# Side-chain swaps in a minibinder against an XRE-family helix-turn-helix domain

The target is the XRE-family helix-turn-helix domain of a bacterial DNA-binding transcriptional regulator.

Target sequence: MPASSNLTLFGKTVRRLREELGYSQEELAERAGLHRNYVGGVERGERNIALDNIVKLAKALSVRSRDLFQSLP

Starting binder, 85 residues: QLKGLTPAQRRYVIRKERRFIFQLIELGRIVEEEGLSERTTRAIYAFLREQFLNPLAAIPKSDAAAEAETADVAADDPDTDAALA

Predicted complex (target, then binder):
């Protein structure tokens, strides 16, 4: 049985927080200074994400970087 | 550490290791800025390590794939868009 991907867990947290704010993926990307396709891929667990981009997402979501790791081991 | 790798695979591993080191520098800044606990710091480190420094699972198996991935690591970074805004 394959283990859950940490990228998938991380991406679901990003999507949940974005949806709680009512942002589209495009609006989150714009606020974070990232490309919309990159944000979409991160939310689906399909792209690696560097820590500097994690910080940008956290700021755009009005959370701390640590809050994006709540569901990870 | 690079034993058994072709030159193309070696370049890929080196580029990934260099990018991982930059992530550790950034993690140090966040530890200070957010006051991260040791537990949270280890969780972030493990997350980054699995993405960027899992050499056996992540190394492309052909030279062509390794060269494509090396170019992707060096060129495909959306951070440039933020700098232009």
């Amino acid at each position: 049985m394959p283990a859950s991907s940490n990228l998938t867990l991380f991406g679901k947290t990003v999507r949940r927080l974005r949806e709680e704010l009512g942002y589209s993926q495009e609006e989150l990307a714009e606020r974070a200074g990232l490309h919309r396709n990159y944000v979409g891929g991160v939310e689906r667990g399909e792209r690696n994400i560097a820590l500097d981009n994690i910080v940008k997402l956290a700021k755009a979501l009005s959370v701390r970087s640590r809050d994006l790791f709540q569901s990870l081991p | 550490q690079l034993k058994g790798l072709t030159p193309a695979q070696r370049r890929y591993v080196i580029r990934k290791e260099r990018r991982f080191i930059f992530q550790l520098i950034e993690l140090g800044r966040i530890v200070e800025e957010e006051g991260l606990s040791e537990r949270t710091t280890r969780a972030i480190y493990a997350f980054l390590r699995e993405q960027f420094l899992n050499p056996l699972a992540a190394i492309p198996k052909s030279d062509a794939a390794a060269e494509a991935e090396t170019a992707d690591v060096a060129a495909d970074d959306p951070d440039t868009d933020a700098a232009l805004a």

The site centres on target L51 and a neighbouring hydrophobic patch that includes L7, F10, I49, I54, F69 and L72. Binder helices 1 and 2 cover this surface and reach target R64, S65 and R66, while the binder's acidic C-terminal region lies near target Y38, R47 and D52. All structures and outcomes here are computed, with a prediction rather than an assay deciding each comparison.

Each variant is built on the best design so far, called the reference. Residues belong to the binder unless marked as the target's.

## The two main helices and their flanks

Variant 1 combines A43I and F52Y in helix 2. A43 only grazes target P73, and F52 rests on target N48, I49 and A50. Predicted affinity rises, and both swaps enter the reference. I43 reaches target F69 and L72, while Y52 holds no steady contact. Fuller coverage of the hydrophobic patch may outweigh that loss, though neither swap is tested alone.

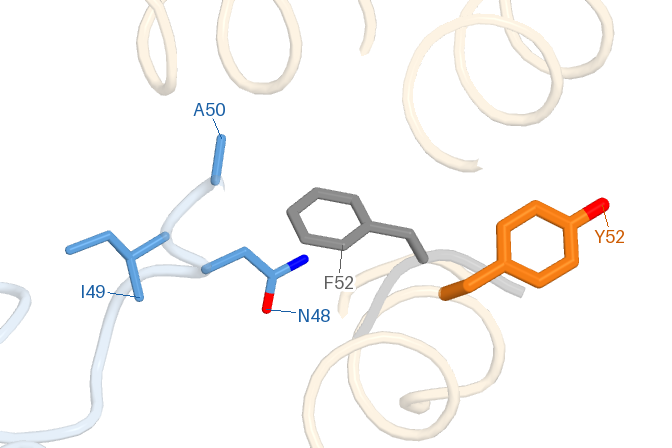
F52Y beside target N48, I49 and A50, with the old side chain gray, the new one orange and target residues blue. Only one of the repeated predictions is pictured each time, with dashes for its possible hydrogen bonds; the description keeps to bonds found in a majority of the models.

Variant 2 pairs Q23V with D76Q. In helix 1, Q23 touches target A50 and hydrogen-bonds to the backbone of target L51; in helix 3, the D76 backbone bonds to target N53. The pair underperforms in silico and is dropped. The pose shifts, V23 meets target L51 without bonding, and Q76 disengages. Either lost hydrogen bond could be responsible.

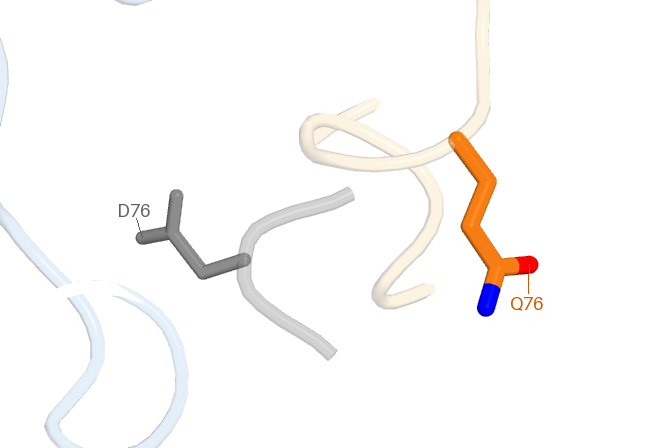
D76Q, with the old binder laid onto the new pose and no target residue close enough to draw.

Variant 3 makes E26D and E34R in helix 1. E26 lies against target L51. E34 touches target R64, hydrogen-bonds to target S65 and the S65 and R66 backbone, and forms a salt bridge with target R66. Predicted affinity falls sharply. D26 sits near the like-charged target D52, and R34 merely brushes target V55 and S65. Arginine probably cannot replace a hydrogen-bond acceptor at this positive site, though D26 may share the blame.

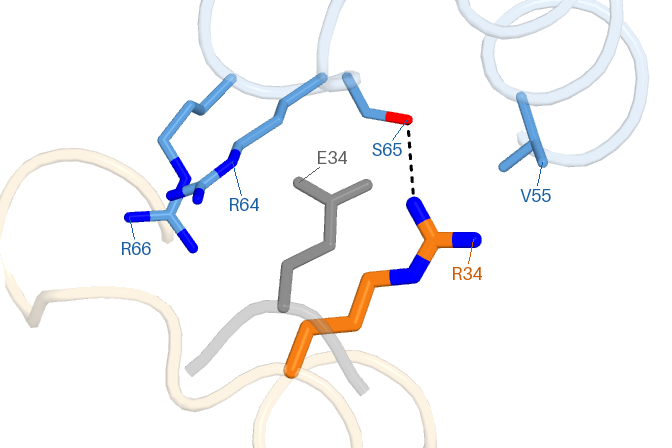
E34R with target V55, R64, S65 and R66.

Variant 4 carries Q23Y alone, replacing the glutamine that meets target A50 and the L51 backbone. It is predicted to impair binding severely. Y23 touches both target residues but makes no backbone bond, and E26 and L27 come off target L51. The ring seems to cost a polar anchor while displacing its neighbours.

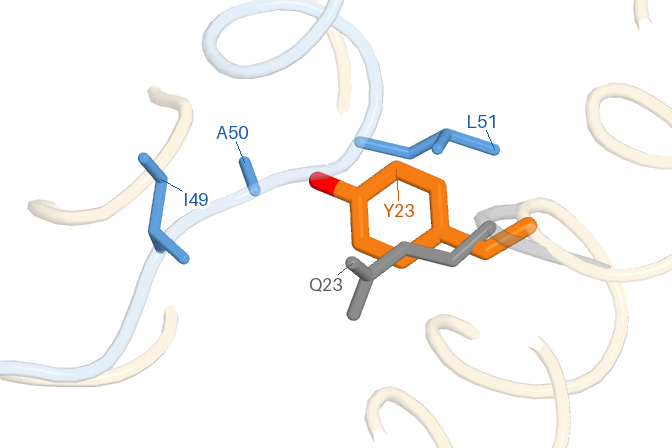
Q23Y with target I49, A50 and L51.

Variant 5 tries Q23W at the same backbone contact, plus A75D at a helix 3 position with no steady partner. Predicted affinity falls. W23 keeps target A50 but loses the hydrogen bond, and D75 gains a salt bridge to target R47. The new charge pair apparently does not make up for the change at position 23.

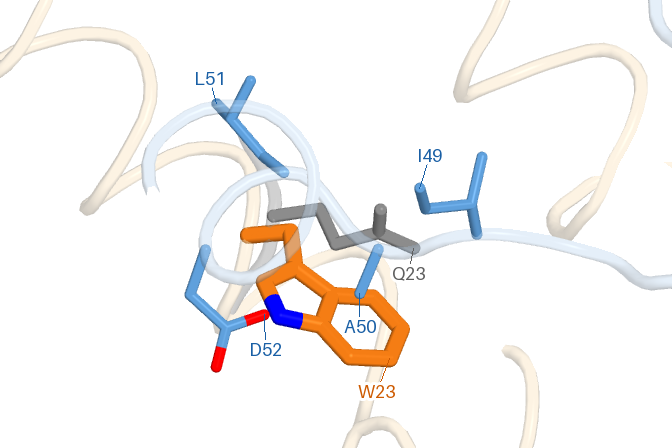
Q23W with target I49, A50, L51 and D52.

Variant 6 joins E50N and D77Y. E50, in helix 2, hydrogen-bonds to target N6, and loop residue D77 skims target N53. Predicted binding is essentially unchanged, so the reference stays. N50 nearly lets go of target N6, while Y77 settles on target A50. These contacts may be minor, or loss and gain may cancel.

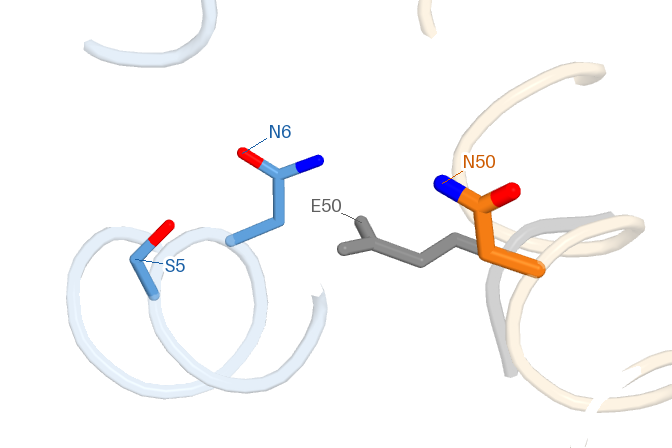
E50N beside target S5 and N6.

## Around target L51 and the hydrophobic patch

Variant 7 introduces I30V and P55S. I30, in helix 1, contacts target L51 and V55; P55, in helix 2, has no steady partner. This variant outperforms the reference in silico and replaces it. The pose shifts, V30 keeps only target L51, and S55 stays off the target. A smaller side chain or the removal of a helical proline might let the binder seat better, but the contacts do not explain the gain.

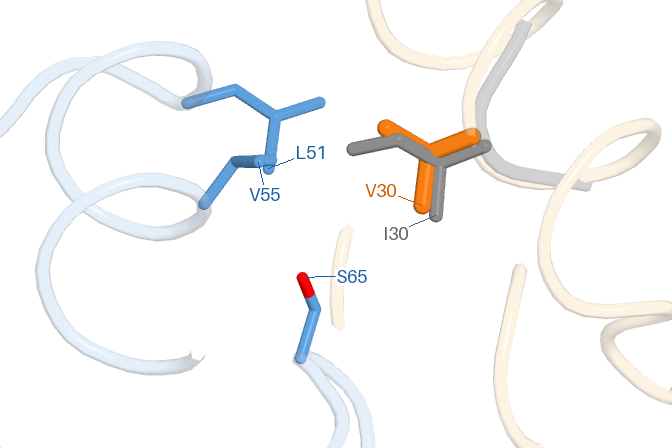
I30V with target L51, V55 and S65.

Variant 8 makes I43W and F47I in helix 2. I43 covers target F69 and L72, and F47 nestles among target N6, L7, F10, I49, I54, F69 and L72. Predicted affinity drops steeply. The binder can no longer be placed reliably, so new contacts are unknown. Plausibly isoleucine underfills the ring's pocket, tryptophan crowds its edge, or both.

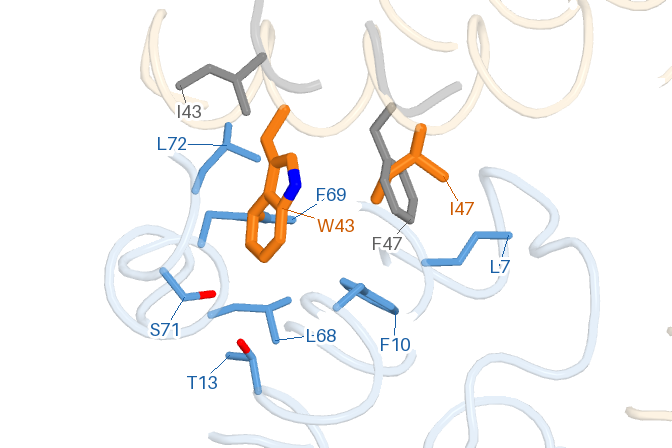
F47I and I43W with target residues including L7, F10, F69 and L72.

Variant 9 combines Q23V with P78N in helix 4. Both old residues touch target A50, and Q23 also bonds to the target L51 backbone. The swaps are predicted to impair binding. V23 scarcely reaches target L51, and N78 only skims target Y38, R47 and N48. Valine's inability to form a side-chain hydrogen bond is a likely factor, though it is again not isolated.

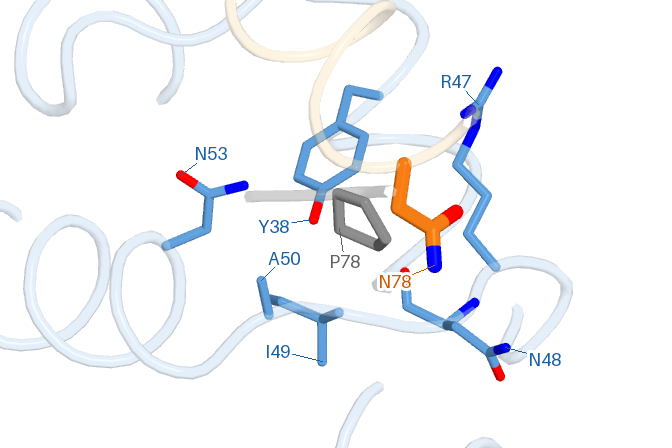
P78N with target residues including Y38, R47, N48 and A50.

Variant 10 brings in Q23F and E34W, where the old side chains bond to the target backbone at L51 and at S65 and R66. It underperforms badly in silico. In a different pose, F23 lies among target L51, I54, V55, S65 and F69, and W34 meets target R66 and Q70. This aromatic packing appears a poor trade for the polar anchors.

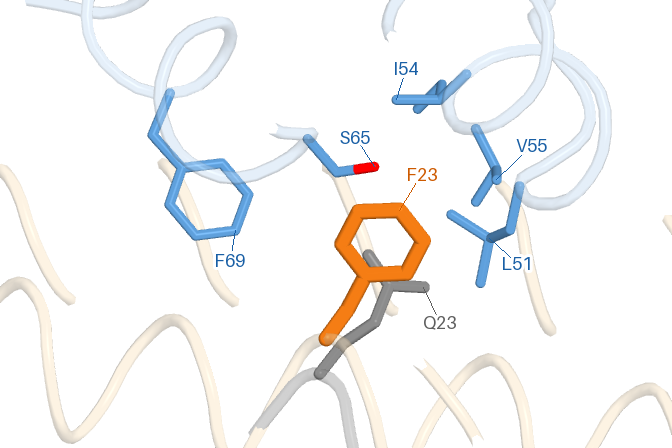
Q23F with target L51, I54, V55, S65 and F69, the old binder laid onto the new pose.

Variant 11 is L48K, at a helix 2 leucine that leans on target L51. Predicted affinity declines. K48 bonds to the backbone of target I49, but Q51 loses its own bond there, F47 loses target I54, and E34 loses its bond to the target R66 backbone. A charge beside the hydrophobic core probably unsettles the surrounding fit.

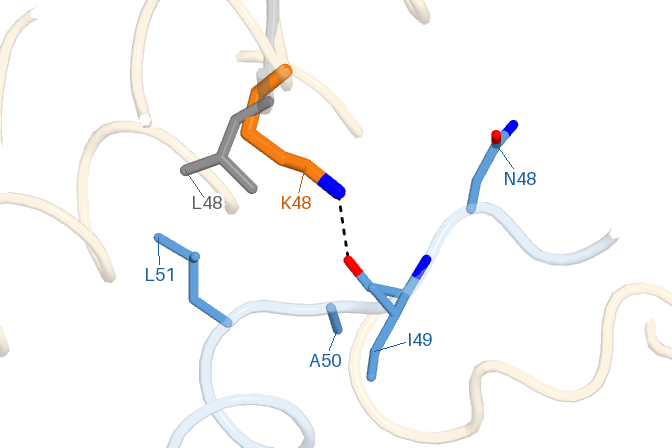
L48K with target N48, I49, A50 and L51.

## The acidic C-terminal region

Variant 12 places A83Y in helix 4, where alanine has no lasting target contact. It ties with the reference in silico and is not kept. Y83 just grazes target G33, L34 and H35, presumably burying too little surface to matter.

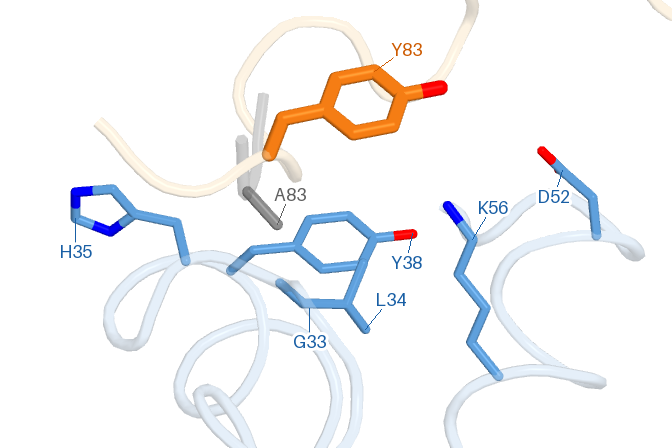
A83Y with target residues including G33, L34, H35 and Y38.

Variant 13, D81P, replaces a helix 4 aspartate that lightly touches target L34 and N53. Predicted affinity holds level, and the reference stands. P81 has no steady partner, suggesting that those glancing contacts contribute little.

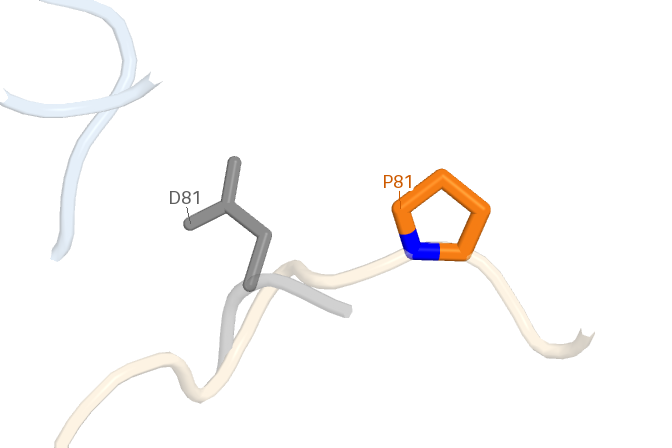
D81P, with the old binder laid onto the new pose and no target residue near enough to show.

Variant 14, D72Q, neutralizes a helix 3 residue with no stable target contact. The swap is predicted to improve binding and joins the reference. Q72 itself only brushes target R47, but D76 gains a salt bridge to that arginine and a backbone hydrogen bond to target N53. Less crowding of negative charge may help this segment settle, even though D77 now approaches target D52.

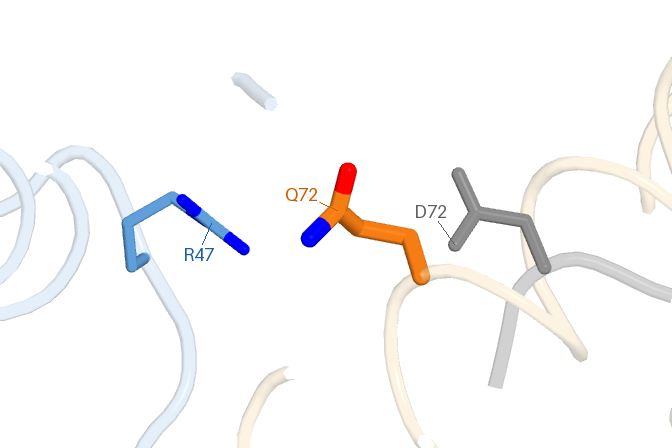
D72Q beside target R47.

## The polar contacts of helix 1

Variant 15 makes Q23T and E34S, shortening the side chains that bond to the target backbone at L51 and at S65 and R66. Predicted affinity falls by a wide margin. T23 touches target L51 without a hydrogen bond, S34 has no steady contact, and L36 leaves target R66. Serine is probably too short at position 34, but the two losses cannot be separated.

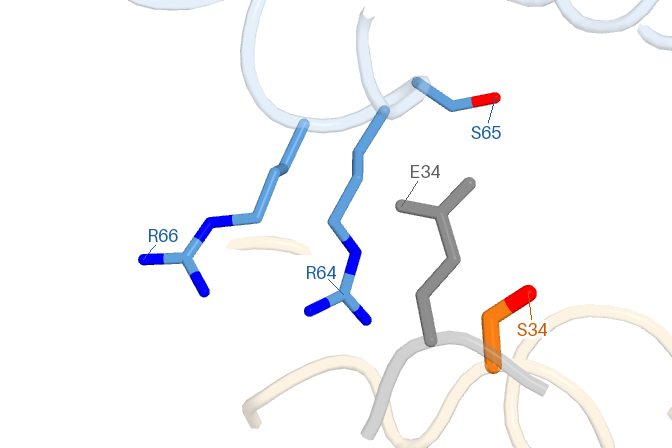
E34S with target R64, S65 and R66.

Variant 16 tests Q23S alone at the contact with target A50 and the L51 backbone. Predicted binding is about the same, and the reference keeps Q23. S23 preserves the backbone bond, while R19 takes up target A50. Every other replacement at position 23 loses this bond and belongs to an underperforming variant, so the bond seems to matter more than side-chain length.

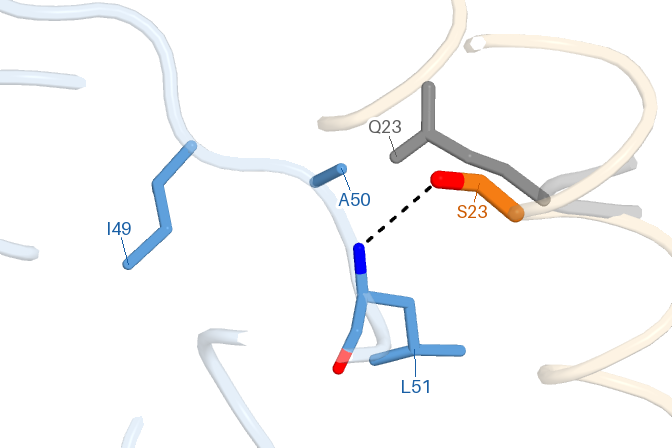
Q23S with target I49, A50 and L51.

Variant 17 repeats Q23S and adds E26V, at a glutamate that also touches target L51. It matches the reference in silico and is not carried forward. S23 again holds the backbone bond, and V26 rests against target L51 and D52. Position 26 appears not to need its charge, at least alongside S23.

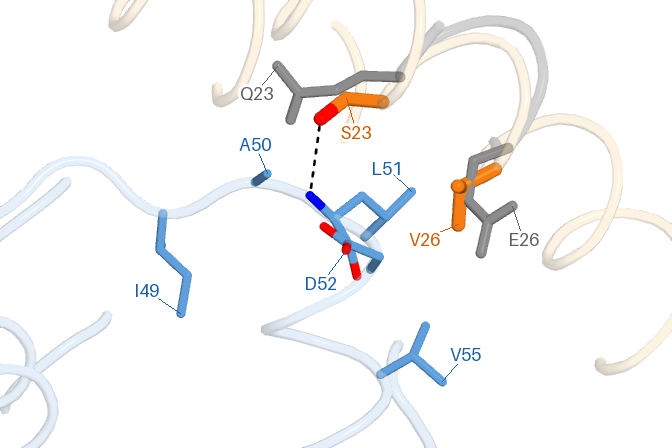
E26V and Q23S with target I49, A50, L51, D52 and V55.

## The interface as a whole

The best design is variant 14, which carries I30V, A43I, F52Y, P55S and D72Q. It far outperforms the start in silico, and its interface is modelled with confidence.

Final sequence: QLKGLTPAQRRYVIRKERRFIFQLIELGRVVEEEGLSERTTRIIYAFLREQYLNSLAAIPKSDAAAEAETAQVAADDPDTDAALA

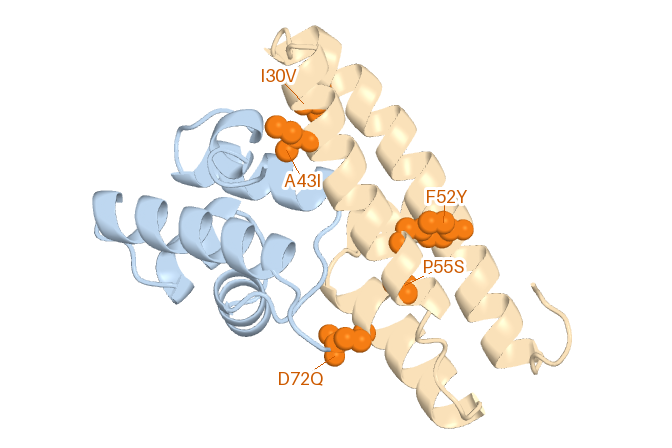
The final complex, with the target pale blue, the binder pale orange and side chains that differ from the start as orange spheres.

The predictions favor a hydrophobic centre held between polar anchors. An aromatic F47 fills the target's nonpolar patch, I43 and I44 cover target F69, and aliphatic L27, V30 and L48 surround target L51. Position 23 does best with a side chain that bonds to the target L51 backbone, either glutamine or serine. Glutamate suits position 34, facing target S65 and R66, and Q51 adds a bond to the target I49 backbone. The C-terminal region is more tolerant, and benefits from a neutral glutamine at 72, with D76 paired to target R47.

The predictions argue against aromatic or beta-branched residues at 23, lysine at 48, and enlarging 43 while shrinking 47. Replacing E34 also looks risky: every variant that does so fares far worse, although each carries a second swap.